The target is bacteriophage lambda Replication protein O N-terminal domain-containing protein, from Lachnospiraceae.

Target sequence: MNGKFTCNSSAVTDEKLSRSAKWLYVVISYLYSQYGFKTGYFYRTNGQMLEDAGISPMTLKTAKKELVDNEYIKVWHHNTNENNKNIRVCFYSILK

Starting nanobody, numbered sequentially along the chain: EVQVVESGGGLVQPGGSLRLSCAASGFAPSEDILIFGWYRQAPGNQHERVAIIALKGQTLYPDSVKGRFTISRDNAKNTGYLQMNSLKSEDTAVYYCATPLLLRGNRLEHYWGQGTQVTVSS

Backbone model:
């Protein structure tokens, strides 16, 4: 990889995706290129993803659902306790 | 110490089947195995993801094996399985199992097995 990443360009014209979902897909594709290459997935807490994407929590929730429903990504989560704080860790993989 | 051990590889004719096992041990009683991942590498080729299964059973396959390979897991035994059917010469590779452990500070550390050889002779 020459410091470039790729994503499915059909997302740009997909009328089923809001502008925010298209942006989130770009962010996820970048993160996948950086951290998901070896294993086929990467992980983020919701707080990390909010910071990476620069969007609100409600926008993240909605955009993520759009991408899942339209089979652009697959998402799993695991809830854990760290220093008496409940933390949700989300795993992301690119489907297309 | 967390350990991951693959088994079930071997020599098989084209069209045949093999079942690989991935036994994970050394986890604390409260620790869940979040993902079993199967990967393969043939000489001269890049590492390829073959199958992933998450704790609650969600699976992911690349097009090259979809419909032929099935990943499963037995959470009581901390063991993942890869059923490989309709094997082709292109499936010849060393197969590795990996599982993540979520560490403090939300770091993932992956534990890899030693690999098991699968050879599909033409």

Every structure and outcome here comes from computation, and none has been confirmed by experiment.

The first round puts serine in place of Arg104, tyrosine in place of Leu108 and phenylalanine in place of His110, all in the binder's CDR3. In the starting design, our template, Arg104 grazes target Glu82, Leu108 lies against target Tyr43 and Phe91, and His110 rests on target Thr39 and hydrogen-bonds to Tyr41. For this binder, predicted association is strongly disfavored relative to the template. It has no reliable placement on the target, so new contacts cannot be read. Losing the histidine's hydrogen bond is one possible cause.

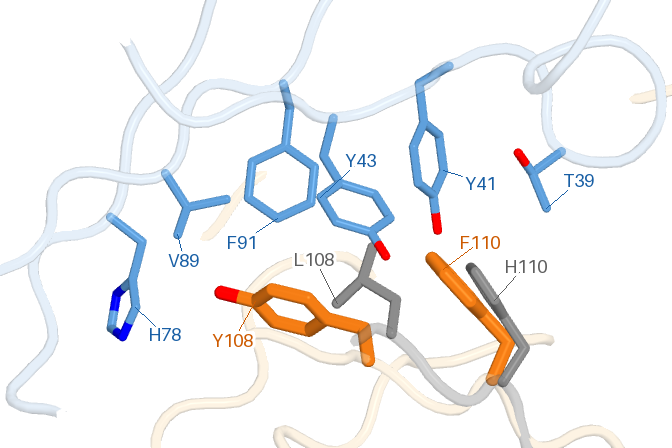
Tyrosine in place of Leu108 and phenylalanine in place of His110, laid onto the template's pose near target Tyr41, Tyr43 and Phe91, with old side chains gray, new ones orange and target residues blue. Each close-up shows one of several predicted models, with close polar atoms joined by dashes; the text counts only contacts that most of the models share.

Round two tries only tryptophan in place of His110, the binder's contact with target Thr39 and Tyr41. In summary, the prediction is a large setback, again with an uncertain binding mode. The indole is bulkier and holds its nitrogen elsewhere, so I suspect this site depends on histidine's size and hydrogen-bond geometry.

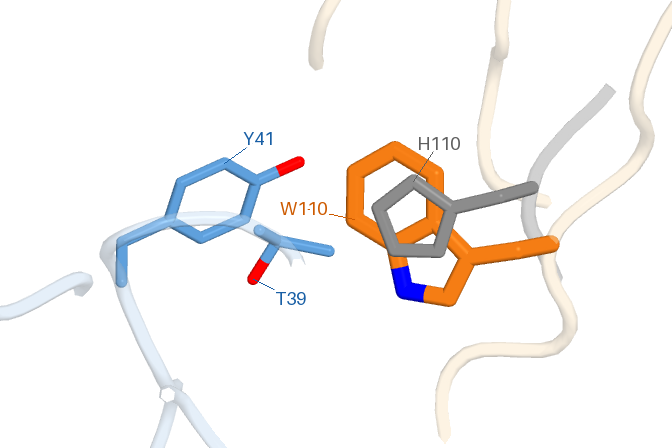
Tryptophan in place of His110, beside target Thr39 and Tyr41.

Next come glycine in place of Asn106, arginine in place of Leu108 and asparagine in place of His110. The first two positions make backbone hydrogen bonds to target Tyr43, while His110 engages target Tyr41. Should these swaps be made, recognition is expected to deteriorate. No dependable complex emerges, perhaps because arginine brings a charge to the aromatic surface that leucine covered.

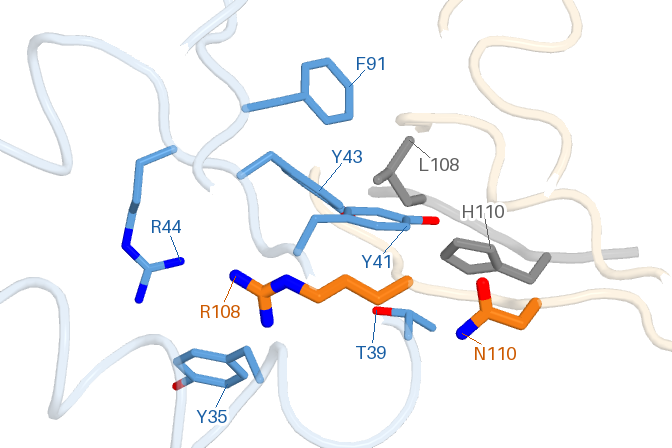
Arginine in place of Leu108 and asparagine in place of His110, near target Tyr41, Tyr43 and Phe91.

Round four puts tyrosine in place of Leu102, a CDR3 residue leaning on target Thr80. Applied to the template, the swap is computed to be about neutral, and leucine stays. The ring lies against target Val89 instead, apparently trading one modest contact for another.

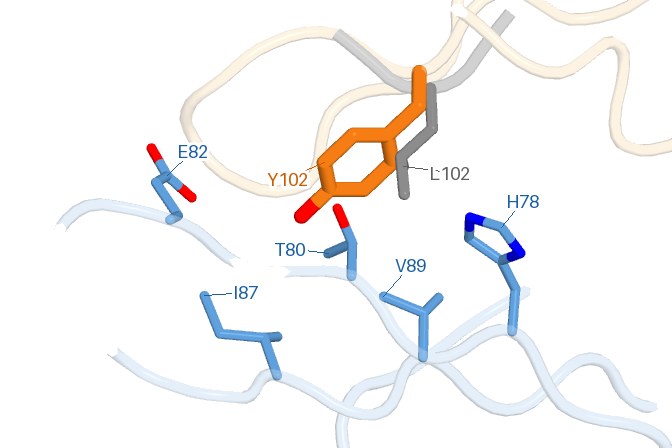
Tyrosine in place of Leu102, with target Thr80 and Val89.

In CDR2, the swap is phenylalanine in place of Leu60, which just reaches target Ser93 and Leu95. This variant is predicted to bind more loosely, and its position on the target is unresolved. Leucine's faint contacts hardly explain that, although a rigid ring may not fit here.

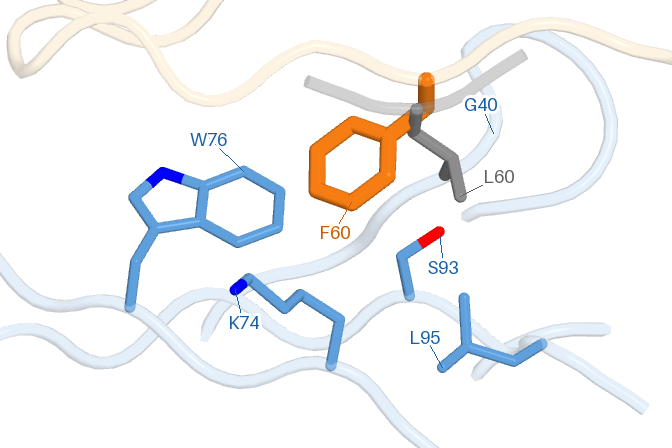
Phenylalanine in place of Leu60, near target Lys74, Ser93 and Leu95.

Round six tries serine in place of Leu34, where CDR1 meets target His78 and Phe91. In this variant, modelled recognition is about equal to the template's, and the swap is not kept. Serine touches both partners still, suggesting that leucine's extra hydrophobic bulk contributes little.

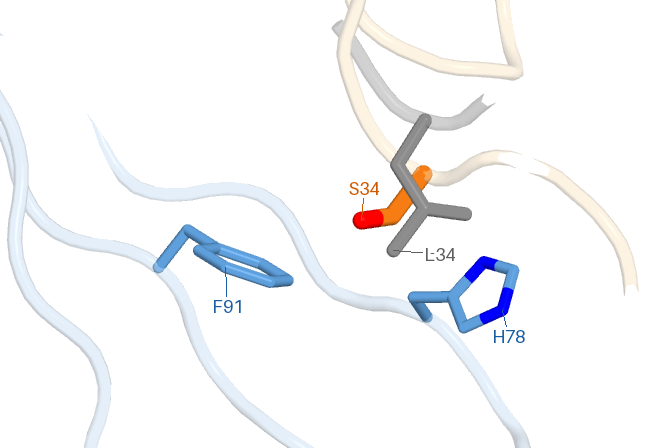
Serine in place of Leu34, against target His78 and Phe91.

Round seven combines asparagine in place of Arg104, lysine in place of Arg107 and lysine in place of Leu108. The arginines brush target Glu82 and Tyr43 respectively, and the leucine covers target Tyr43 and Phe91. For the binder carrying all three, computed association is disfavored. There is no trustworthy geometry to inspect, but a charge at binder position 108 is again a plausible culprit.

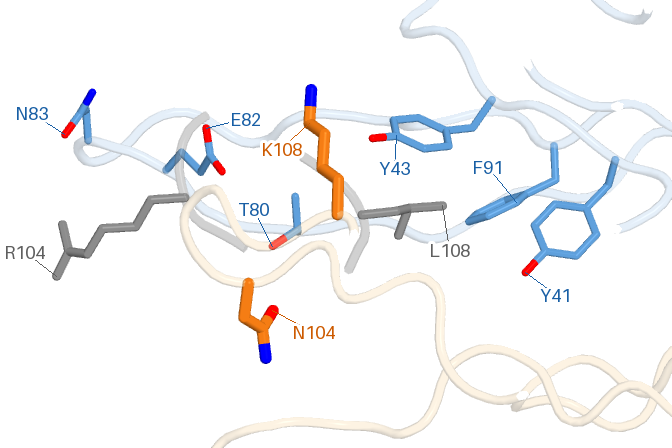
Lysine in place of Leu108 and asparagine in place of Arg104, with target Tyr43, Glu82 and Phe91.

Round eight brings leucine in place of Ile35, glycine in place of Leu60 and alanine in place of Gly105. Ile35 sits against target Tyr41 and Phe91, Leu60 skims target Ser93 and Leu95, and the Gly105 backbone hydrogen-bonds to target Glu82. Taken together, they are a large predicted setback, leaving the docking uncertain. Adding one glycine and removing another could alter the conformations of two loops, though no swap can be singled out.

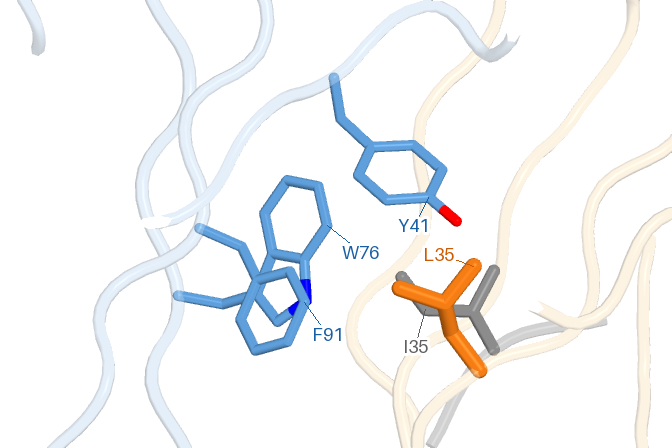
Leucine in place of Ile35, among target Tyr41, Trp76 and Phe91.

Round nine puts methionine in place of Leu108, which contacts target Tyr43 and Phe91 and makes a backbone hydrogen bond to that tyrosine. With this swap, recognition is expected to improve greatly, and the variant becomes the template. Methionine keeps the same partners and the same bond, so the contacts alone do not explain the gain. My reading is that its unbranched chain and polarizable sulfur fit the two rings better than leucine's forked tip.

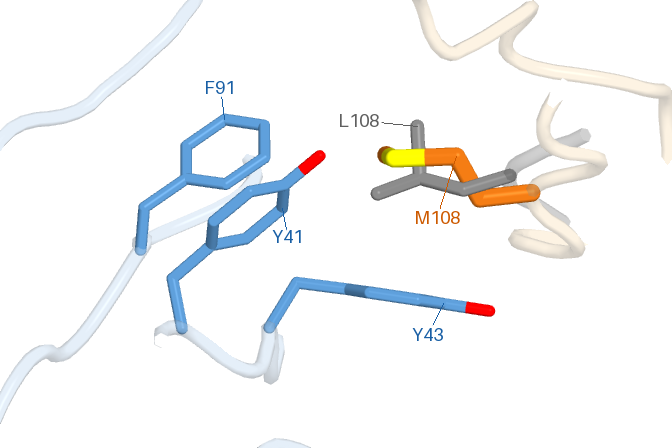
Methionine in place of Leu108, beside target Tyr41, Tyr43 and Phe91.

Then comes valine in place of Ile35, which in the Met108 template touches target Tyr41, Trp76 and Phe91. The swap is roughly neutral for predicted binding and is not carried forward. Valine reaches only Tyr41, and binder His47 loses its contact with target Lys38. A shorter beta-branched residue seems adequate despite the thinner packing.

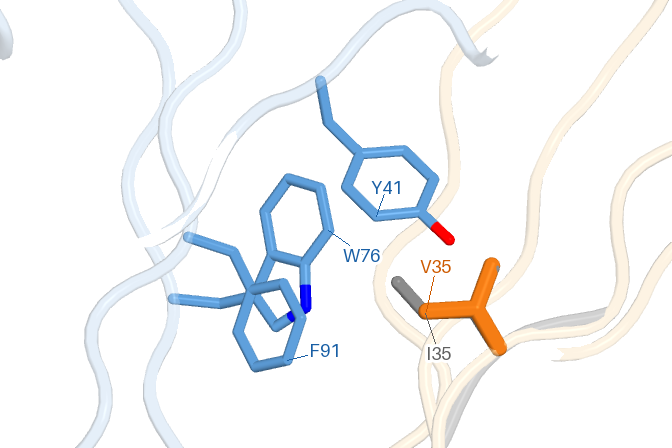
Valine in place of Ile35, with target Tyr41, Trp76 and Phe91.

Round eleven has glutamine in place of Asp32, valine in place of Ile52 and tyrosine in place of Leu60. Asp32 meets target His78, Ile52 meets target Tyr41, and Leu60 lightly contacts target Lys74, Ser93 and Leu95. This binder is predicted to hold the target far more loosely, with no well-defined arrangement. The tyrosine echoes the earlier phenylalanine at that position, though the other swaps may contribute.

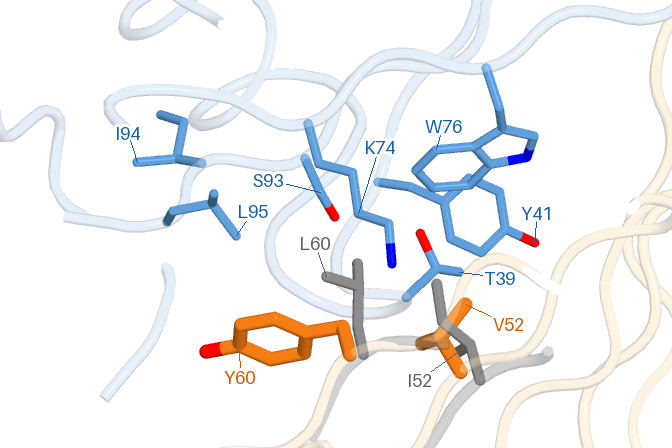
Tyrosine in place of Leu60 and valine in place of Ile52, near target Tyr41, Lys74 and Leu95.

Round twelve tries valine in place of Leu60, at the same glancing contact with target Lys74, Ser93 and Leu95. In this variant, computed recognition about matches the template's, so leucine remains. Valine brushes those residues and target Trp76, against which binder Gln58 now settles. The position appears to accept a smaller aliphatic group more readily than a ring.

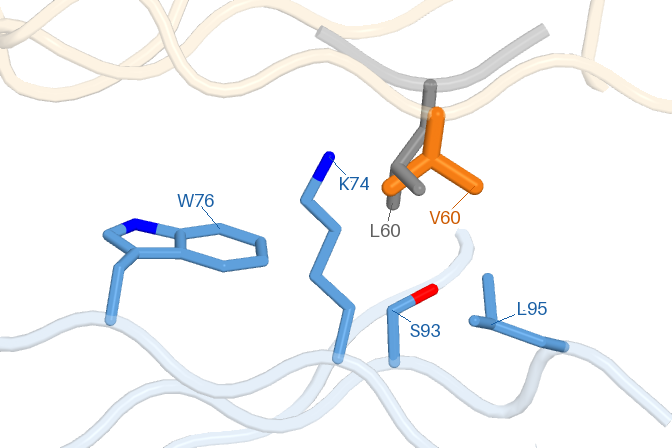
Valine in place of Leu60, by target Lys74, Trp76, Ser93 and Leu95.

Round thirteen joins valine in place of Ile35 and valine in place of Leu60 with isoleucine in place of Met108, the residue covering target Tyr43 and Phe91. For this combination, predicted association is strongly disfavored, and the binder cannot be placed with confidence. Each valine is tolerated alone, so suspicion falls on the stiff, branched isoleucine, although the two truncations could also matter together.

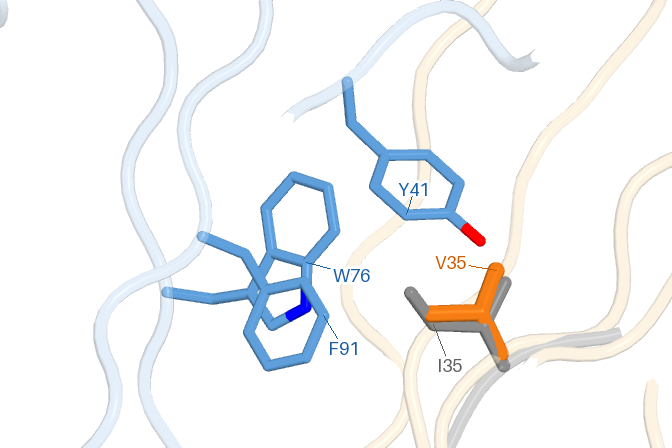
Valine in place of Ile35, facing target Tyr41, Trp76 and Phe91.

Next are serine in place of Asp32, phenylalanine in place of Leu55 and histidine in place of Gln58. Asp32 rests on target His78, which Leu55 grazes, and Gln58 skims target Lys74 and Trp76. The computed result is a setback. Histidine sits more closely against both partners, but serine scarcely reaches His78, phenylalanine finds no lasting partner, and binder Arg49 leaves target Gly40. Those losses presumably outweigh the local gain.

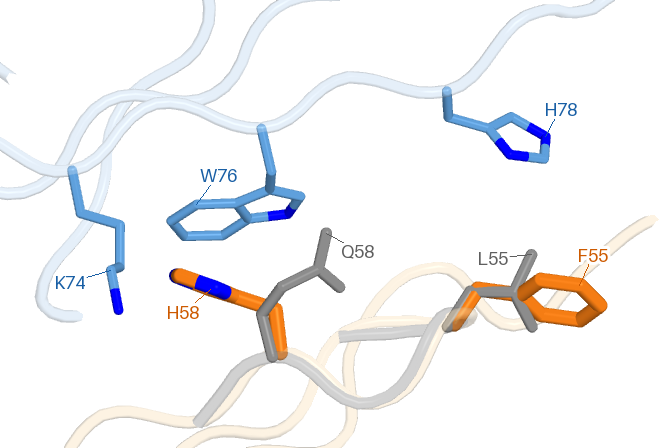
Histidine in place of Gln58 and phenylalanine in place of Leu55, with target Lys74, Trp76 and His78.

Round fifteen puts glutamate in place of Asp32, valine in place of Ala54 and asparagine in place of Arg104. In this template Asp32 contacts target His78, Ala54 lies on target Trp76, and Arg104 forms a salt bridge with target Glu82. Should all three be made, recognition is predicted to deteriorate sharply. Glutamate hydrogen-bonds to His78 and valine stays on Trp76, but asparagine holds nothing steadily. The missing salt bridge may be responsible, as may crowding by valine.

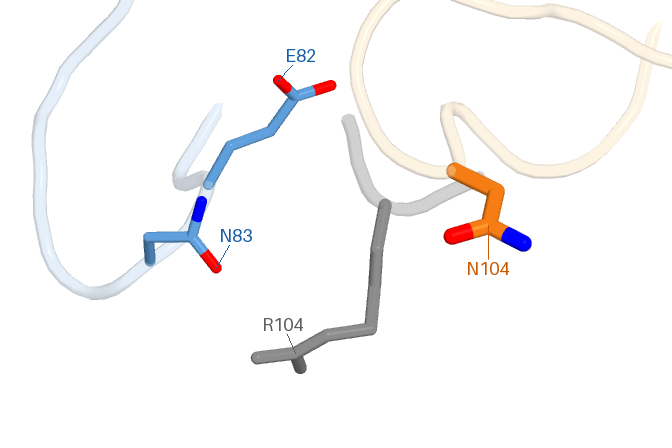
Asparagine in place of Arg104, near target Glu82 and Asn83.

Round sixteen brings lysine in place of Asp32, leucine in place of Pro100 and phenylalanine in place of Asn106. Asp32 touches target His78, Pro100 just reaches target Tyr41, and Asn106 makes a backbone hydrogen bond to target Tyr43. Applied to the template, the set favors predicted binding, and all three swaps are carried forward.

Leu100 nestles against target Tyr41, Tyr43 and Phe91, while Phe106 spreads over target Thr80, Glu82, Ile87 and Val89. Lys32 has no stable partner, and binder Met108 gains target Val89 but loses its backbone bond to Tyr43. Burying more nonpolar surface probably repays the lost hydrogen bonds, though the credit cannot be divided among the swaps.

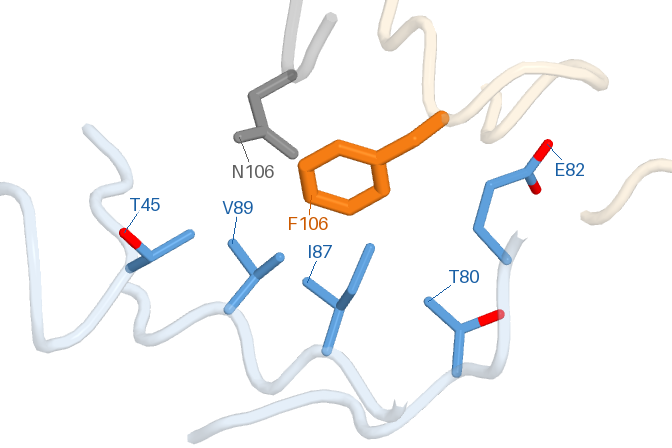
Phenylalanine in place of Asn106, with the old binder laid onto the new pose, near target Thr80, Glu82, Ile87 and Val89.

Round seventeen tries asparagine in place of Phe106, leucine in place of Met108 and aspartate in place of His110. The outgoing residues cover, respectively, the target's Ile87 patch, its Tyr43, Val89 and Phe91, and its Thr39 and Tyr41. This binder is modelled as binding more loosely. Asparagine hydrogen-bonds to target Thr80 and Glu82, leucine retains only Tyr43, and aspartate loses the bond to Tyr41. The new polar contacts seem a poor exchange for what is lost.

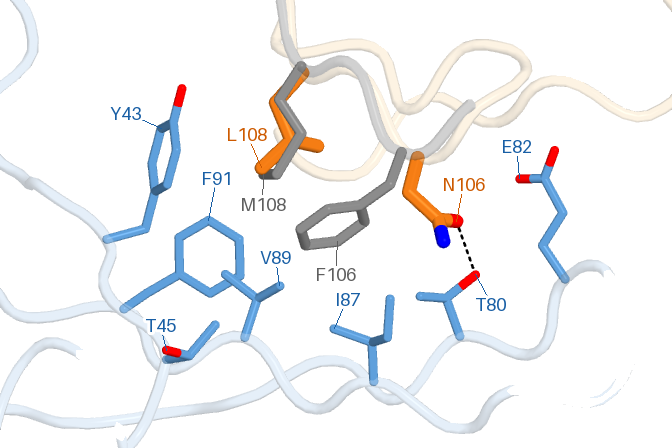
Asparagine in place of Phe106 and leucine in place of Met108, with target Tyr43, Thr80, Glu82, Val89 and Phe91.

Round eighteen has isoleucine in place of Leu34, leucine in place of Ile35 and tyrosine in place of Phe106. Leu34 meets target His78, Ile35 meets target Tyr41, Trp76 and Phe91, and Phe106 covers the patch around target Ile87 and Val89. In this variant, predicted recognition is far poorer than the template's. The CDR1 residues keep their partners, and Ile34 adds target Phe91, but tyrosine misses Val89. Binder Ile52 and Leu102 also lose target Trp76 and Thr80 respectively. The hydroxyl or the altered branching may shift how the binder sits.

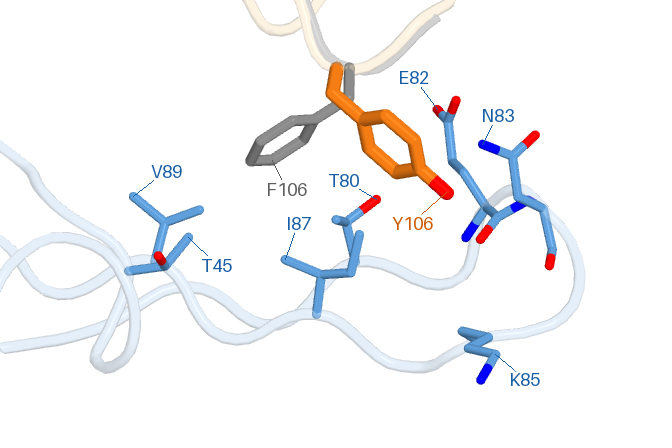
Tyrosine in place of Phe106, beside target Thr80, Glu82, Ile87 and Val89.

Round nineteen puts methionine in place of Ala54, whose methyl group rests on target Trp76. For this binder, computed association is disfavored relative to the template. Methionine still touches Trp76, but binder Thr59 loses its backbone hydrogen bond to target Lys74, and binder Leu100 comes off target Tyr41. The longer chain probably props the surfaces apart.

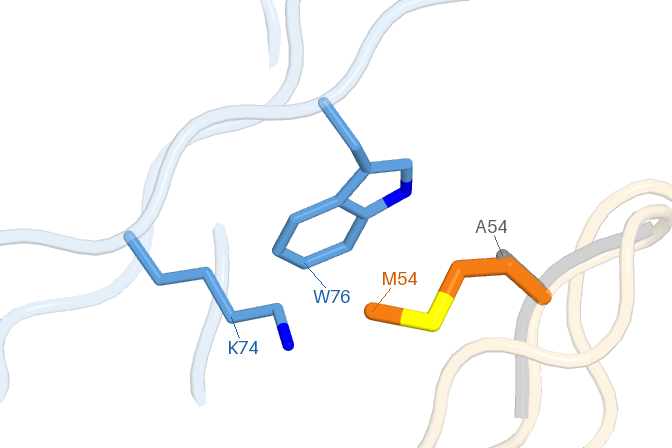
Methionine in place of Ala54, with target Lys74 and Trp76.

The best design overall is the template from round sixteen, carrying Lys32, Leu100, Phe106 and Met108. It is predicted to bind far better than the starting nanobody, with moderate confidence in the modelled interface.

Its sequence: EVQVVESGGGLVQPGGSLRLSCAASGFAPSEKILIFGWYRQAPGNQHERVAIIALKGQTLYPDSVKGRFTISRDNAKNTGYLQMNSLKSEDTAVYYCATLLLLRGFRMEHYWGQGTQVTVSS

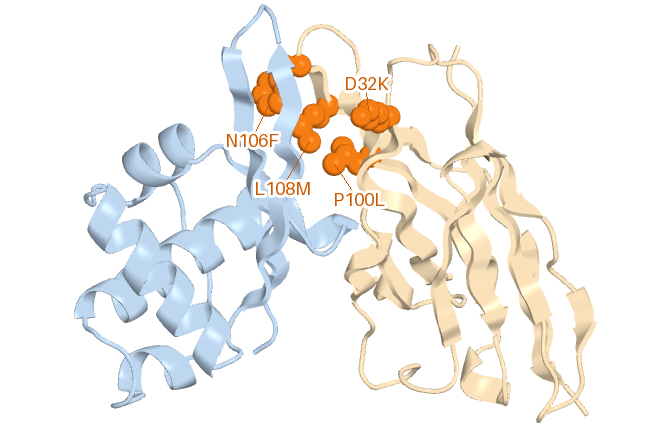
The whole final complex, with the target pale blue, the binder pale orange and side chains that differ from the start as orange spheres.

The predictions favor well-fitted hydrophobic cover for the target's Tyr41, Tyr43, Trp76 and Phe91 and its neighboring Ile87 and Val89. On the binder, the clearest preference is flexible methionine at 108. Leucine at 100 and phenylalanine at 106 extend that cover, though they arrive together with Lys32. The predictions also favor keeping histidine at 110 for target Tyr41, isoleucine or valine at 35, and a small alanine at 54 against target Trp76. Around this core, binder Thr59 and Gly105 make backbone hydrogen bonds to target Lys74 and Glu82, while framework Tyr39, His47, Arg49 and Trp112 hold the target's stretch from Lys38 to Gly40.

Binder positions 34 and 102 show some latitude. The swaps to avoid are bulky ones at 54 or 110 and aromatic rings at 60, along with charged or beta-branched residues at 108, though that evidence comes only from combined swaps. Added bulk appears to help only where the target offers room and nonpolar surface to receive it.